The molybdopterin synthase sulfur carrier subunit of a Candidatus Verstraetearchaeota archaeon poses a problem of mixed chemistry. Its site has nonpolar side chains on strands, bordered by loops with exposed backbone groups and by charges of both signs. A binder has to cover the greasy center while accommodating that polar rim. The candidate here is a helical minibinder of 67 residues. All structures are computed, and each effect comes from comparing predicted interfaces rather than from measurement.

Target sequence: MPIRVKFLAVLKPLASSPELLVDPSINSLEQLVEYLTRTQPKQFVDRFISHESRWLRPDILVFINGVDARLLGHKSAKLSDGDEVVFLPTVHGG

Starting binder sequence: MESAPLAEMARFMEYVVEEYGGGRFYYLYRRYAREMEGLDEEDQEVLVRNFRRNVEYLLRKEEEAQQ

Predicted structure:
């Protein structure tokens, strides 16, 4: 079964699709983020990745099967066949 | 006026507090409620589902740590 990826809020219209099915050969959040960076439109990537850190912008929450990825190892969080990954950009606090 | 997903999340949180005394889950609840502002109802439903799963995960981890 594939990995299901969903983009919410302002990422949704920027992504190639509001939902994607991703090959389960991708085994970690880091690999998934790298894949999305290579395959998504430039406008999406600009909102998704911080060019300062070269990682997800800090206002983007990530849920793996409903669980915050920070509880599962951050970029090392493991992904398995059938997982659902949700990316939610938040309002950046002042 | 509360949206239906927000009301559902609040009812779930009331249950959690009653059953587990979830003061620390209140920070998580507040964060999710804040993040739901400005989202359409479909996206809010995703967050309510995620909130429930996240609380259940944390409760399971507490039980494991007590063994």
């Amino acid at each position: 079964m594939p990995i299901r990826v969903k983009f919410l809020a302002v990422l949704k219209p920027l992504a190639s699709s509001p939902e994607l099915l991703v090959d389960p050969s991708i085994n970690s959040l880091e690999q998934l983020v790298e894949y999305l960076t290579r395959t998504q439109p430039k406008q999406f990537v600009d909102r998704f990745i911080s060019h300062e850190s070269r990682w997800l912008r800090p206002d983007i929450l990530v849920f793996i099967n409903g669980v915050d990825a920070r509880l599962l190892g951050h970029k090392s969080a493991k992904l398995s066949d059938g997982d659902e990954v949700v990316f939610l950009p938040t309002v950046h606090g002042g | 006026m509360e949206s239906a997903p927000l009301a559902e999340m609040a009812r779930f949180m009331e249950y959690v507090v009653e059953e587990y005394g979830g003061g620390r889950f209140y920070y998580l609840y507040r964060r999710y409620a804040r993040e739901m502002e400005g989202l359409d109802e479909e996206d809010q439903e995703v967050l309510v589902r995620n909130f429930r799963r996240n609380v259940e995960y944390l409760l399971r981890k507490e039980e494991e740590a007590q063994q």

At the start, binder Tyr32 and Glu35 in helix 2 and Leu47 in helix 3 cover target Leu61, Phe63 and Leu88. Around them, binder Arg31 pairs with target Asp68, binder Asp40 and Asp43 with target Lys12, and binder Arg53 with target Glu84. Each step mutates the best design so far.

The first step is Arg53Thr in helix 3, and in the modelled complex this variant binds about as favorably as the starting design. Arginine lies against target Asn65 and forms a salt bridge with Glu84, whereas threonine touches Gly66. Binder Asn54 also gains a hydrogen bond to the backbone of target Asp68. The salt bridge appears dispensable, or its loss is offset. Arg53 stays.

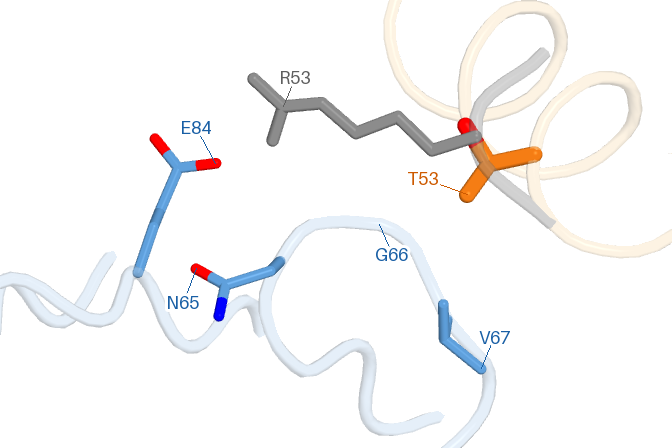
Arg53Thr is shown with the old side chain in gray, the new one in orange, and target Asn65, Gly66, Val67 and Glu84 in blue. Throughout, dashed lines are the polar contacts of just the one model drawn; the description keeps to bonds found in a majority of the models.

Predicted affinity after Leu47Phe, in helix 3, stands about level with that of the starting design. Both side chains rest on target Phe63 and Leu88, so the larger ring finds no new partner. Added contacts from binder Tyr32 and Asn54 bring no clear advantage, and leucine is retained.

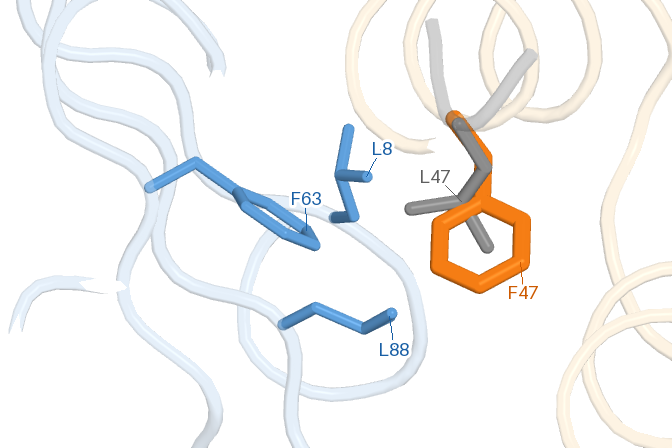
Leu47Phe is shown beside target Leu8, Phe63 and Leu88.

Arg53Tyr is predicted to be affinity-lowering. Arginine reaches target Asn65 and Glu84, but the tyrosine variant cannot be placed reliably, so its contacts are unknown. Since threonine is tolerated, the bulky ring is a likelier cause than the lost charge. The mutation is dropped.

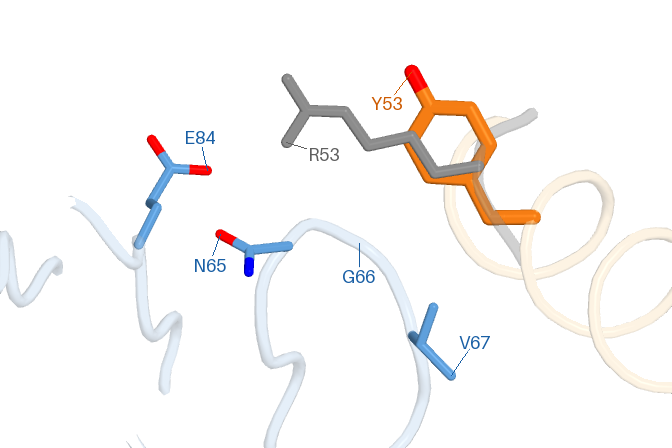
Arg53Tyr is shown near target Asn65, Gly66, Val67 and Glu84.

With Asn50Asp in helix 3, the modelled binder engages less favorably than the starting design. Asparagine sits against target Gly66, while the aspartate variant has no dependable placement. The two side chains are similar in shape, which suggests that negative charge is unwelcome near target Phe63 and Glu84. The starting design remains the reference.

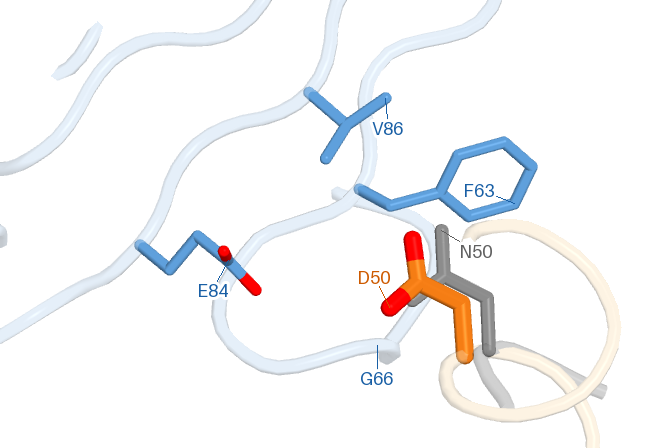
Asn50Asp is shown with target Phe63, Gly66, Glu84 and Val86.

Computed affinity after Glu35Arg, in helix 2, stands above that of the starting design. Arginine keeps glutamate's packing against target Leu61 and Thr90 and adds a hydrogen bond to Thr90. Its long carbon stem and hydrogen-donating tip plausibly suit this border between strand and loop. The binder also shifts: its Tyr32 gains contact with target Leu61 and a hydrogen bond to Asp68, and its Arg49 moves away from the like charge of target Lys6. Binder Asp43 trades target Leu8 and Lys12 for Leu88. The benefit may be spread across this rearrangement, and Glu35Arg is carried forward.

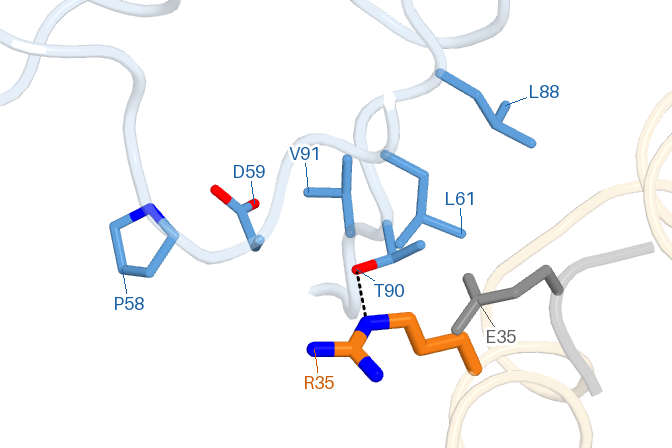
Glu35Arg is shown among target Pro58, Asp59, Leu61, Leu88, Thr90 and Val91.

Tyr32Asp, in helix 2, is predicted to lower affinity sharply. Tyrosine covers target Leu61 and Phe63 and hydrogen-bonds to Asp68, while the variant's position on the target is uncertain. Aspartate probably fails twice, removing aromatic cover and bringing a negative charge toward another carboxylate. Tyr32 stays.

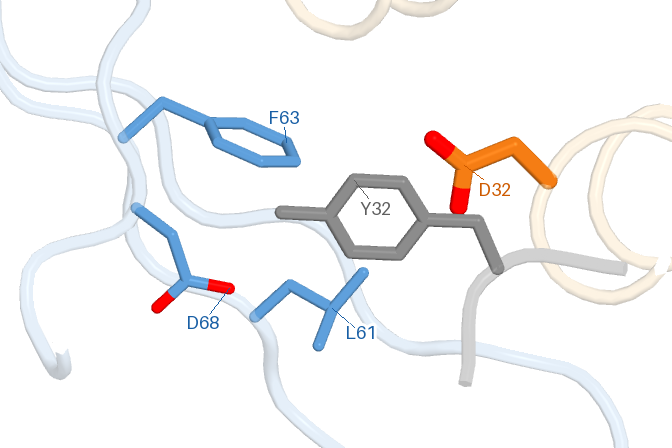
Tyr32Asp is shown beside target Leu61, Phe63 and Asp68.

In the modelled complex, the Arg35Ser variant binds far less favorably than the best design so far. No trustworthy arrangement emerges for it. Serine can form hydrogen bonds, but is presumably too short to span target Leu61 and Thr90 as arginine and glutamate do. Arginine is retained.

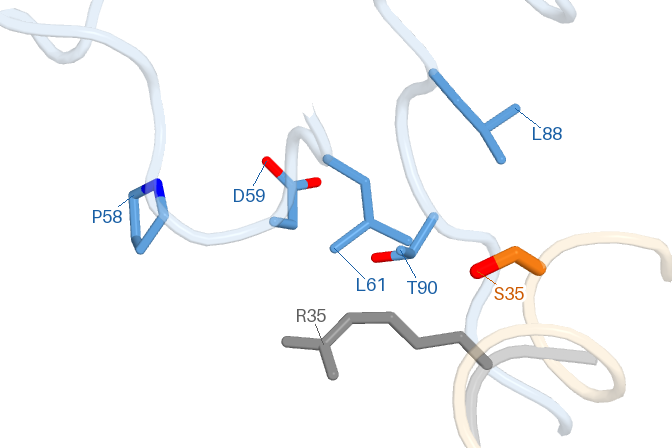
Arg35Ser is shown with target Pro58, Asp59, Leu61, Leu88 and Thr90.

Expected affinity after Leu28Pro, in helix 2, falls far below that of the best design so far. Leucine has no consistent contact with the target, and the proline variant cannot be positioned with confidence. Proline lacks the backbone hydrogen that a helix needs, so it may distort the segment carrying binder Arg31, Tyr32 and Arg35. The mutation is discarded.

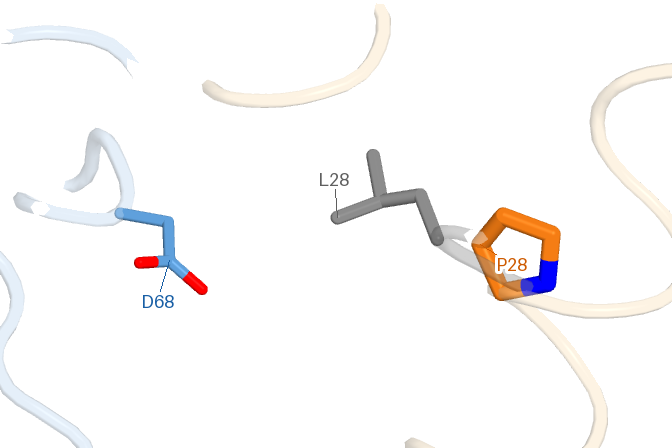
Leu28Pro is shown near target Asp68.

Arg31Met, also in helix 2, is computed to be strongly affinity-lowering. Arginine forms a salt bridge with target Asp68 while lying against the like-charged Arg70. Methionine would remove that repulsion, yet the variant finds no reliable seat. A neutral side chain can pair with neither target charge, which may explain the loss. The mutation is not kept.

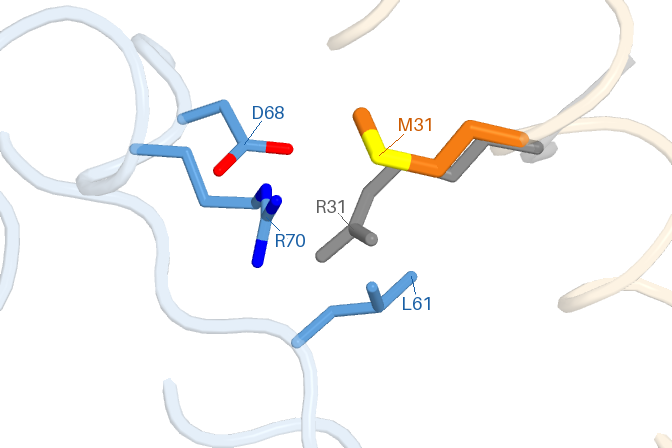
The Arg31Met variant is laid onto the earlier design's pose, with target Leu61, Asp68 and Arg70.

With Asn54Tyr in helix 3, the variant is modelled to bind about as favorably as the best design so far. Tyrosine keeps the packing against target Val67 and Leu71 but gives up asparagine's hydrogen bonds to the backbone of Gly66 and Asp68. As the binder shifts, its Arg31 loses both the salt bridge and the nearby repulsion, its Asp40 pairs with target Lys12, and some packing is redistributed. Gains and losses seem to cancel, and Asn54 stays.

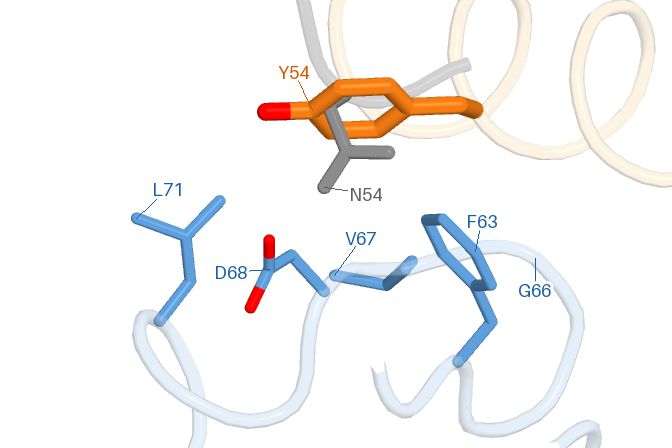
Asn54Tyr is shown among target Phe63, Gly66, Val67, Asp68 and Leu71.

Predicted affinity after Asn50Lys stands far above that of the best design so far. Asparagine by now touches target Phe63 and Gly66, and lysine lies against Phe63 without forming a salt bridge. Elsewhere, binder Tyr27 gains a hydrogen bond to target Arg70 and binder Arg53 gains one to the backbone of target Asn65, while some packing on target Leu8 and Leu72 is lost. These contacts do not fully explain so large a gain. Lysine's carbon stem may suit the ring, and a local preference for positive charge would also fit the aspartate result. Asn50Lys is carried forward with Glu35Arg.

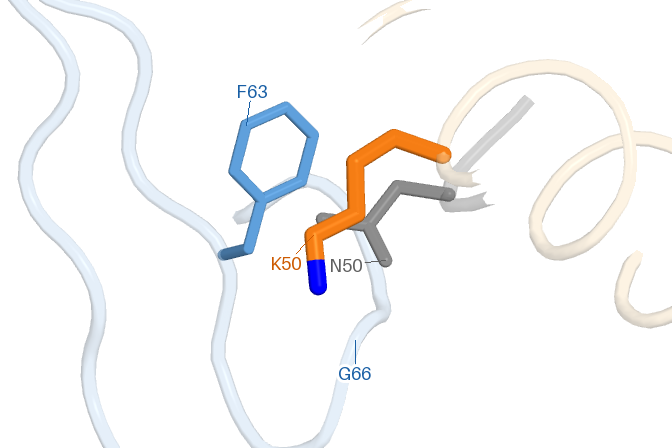
Asn50Lys is shown beside target Phe63 and Gly66.

Leu28Ile is predicted to weaken binding greatly. Leucine only grazes target Asp68, isoleucine makes no lasting contact, and binder Leu47 loses touch with target Leu61. That is little to account for such a drop. Isoleucine branches close to the backbone and favors helices less than leucine, so, as with proline, the cause may lie in the binder's own structure. Leu28 stays.

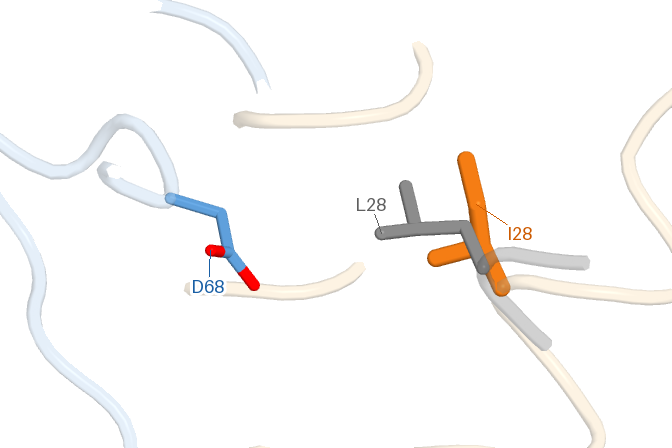
Leu28Ile is shown near target Asp68.

In the modelled complex, the Arg31Asp variant binds more favorably than the best design so far. The position switches partners: arginine pairs with target Asp68 while crowding Arg70, whereas aspartate forms a salt bridge with Arg70 itself. Either charge thus finds a partner that methionine cannot, and the negative one appears to fit better. Binder Arg35 also gains a hydrogen bond to the backbone of target Asp59, though it comes near target Arg70, which loses its bond to binder Tyr27. Arg31Asp is carried forward.

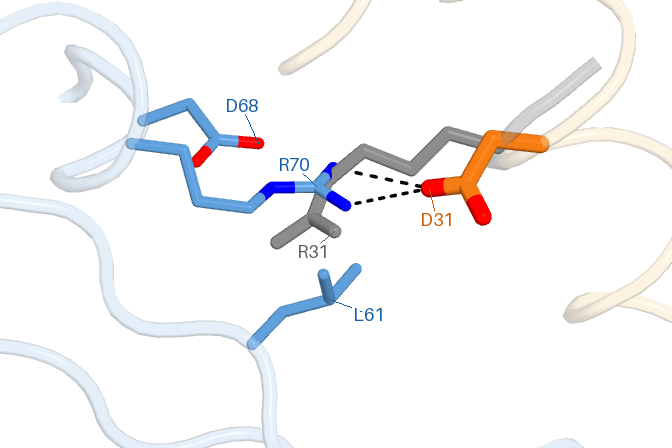
Arg31Asp is shown with target Leu61, Asp68 and Arg70.

Computed affinity after Arg35Asn lies far below that of the best design so far. Arginine now hydrogen-bonds to the backbone of target Pro58, Asp59 and His92, besides engaging Leu61 and Thr90. Asparagine keeps only the packing and hydrogen bond with Thr90, and binder Leu39 loses contact with that same residue. Together with the serine result, this suggests that reach matters and that a bond to Thr90 alone is insufficient. Arg35 stays.

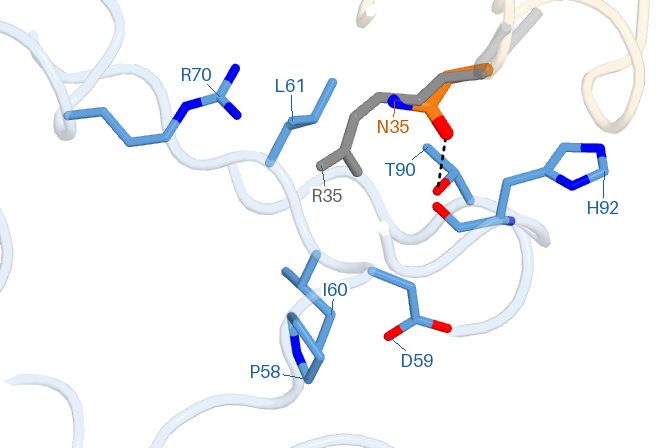
Arg35Asn is shown among target Pro58, Asp59, Leu61, Arg70, Thr90 and His92.

Arg53Lys is predicted to be roughly affinity-preserving. Lysine still rests on target Gly66 but lacks arginine's hydrogen bond to the backbone of Asn65. As with threonine, the polar contacts of this position seem to contribute little. Arginine is retained.

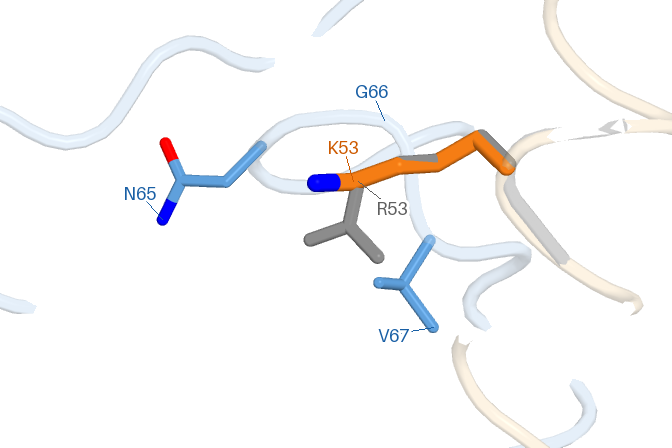
Arg53Lys is shown beside target Asn65, Gly66 and Val67.

With Asp43Leu in helix 3, the modelled variant binds about as favorably as the best design so far. Aspartate touches target Ala9 and Leu88, while leucine touches Leu8 and Ala9. The original salt bridge to target Lys12 is already gone, so this looks like an even exchange of packing partners. Asp43 stays.

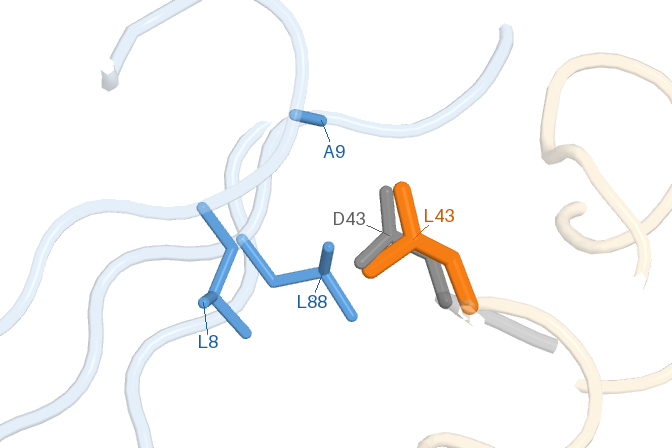
Asp43Leu is shown with target Leu8, Ala9 and Leu88.

The best design overall carries Arg31Asp, Glu35Arg and Asn50Lys. It is predicted to bind far more favorably than the starting design, and its interface is modelled with confidence.

Final binder sequence: MESAPLAEMARFMEYVVEEYGGGRFYYLYRDYARRMEGLDEEDQEVLVRKFRRNVEYLLRKEEEAQQ

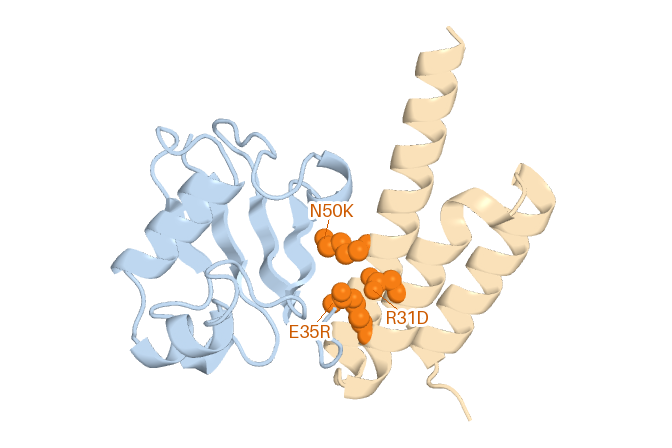
The whole final complex is shown with the target in pale blue, the binder in pale orange, and the side chains that differ from the start as orange spheres.

The predictions favor a binder that covers target Leu61 and Phe63 with side chains that have nonpolar bodies and polar tips. On helix 2, that means tyrosine at 32, reaching target Asp68, and arginine at 35, long enough to meet target Thr90 and the nearby loop backbone. Position 31 does best with a charge, preferably aspartate facing target Arg70. On helix 3, lysine is favored at 50, over target Phe63, while binder Asn54, Tyr57 and Leu58 cover the patch formed by target Val67 and Leu71. Binder positions 43, 47, 53 and 54 allow some substitution, though none tried there improves predicted binding.

The same predictions argue against aspartate at binder positions 32 and 50, short side chains at 35, methionine at 31 and tyrosine at 53. They also favor keeping binder Leu28, where both proline and isoleucine are costly even though the position hardly meets the target.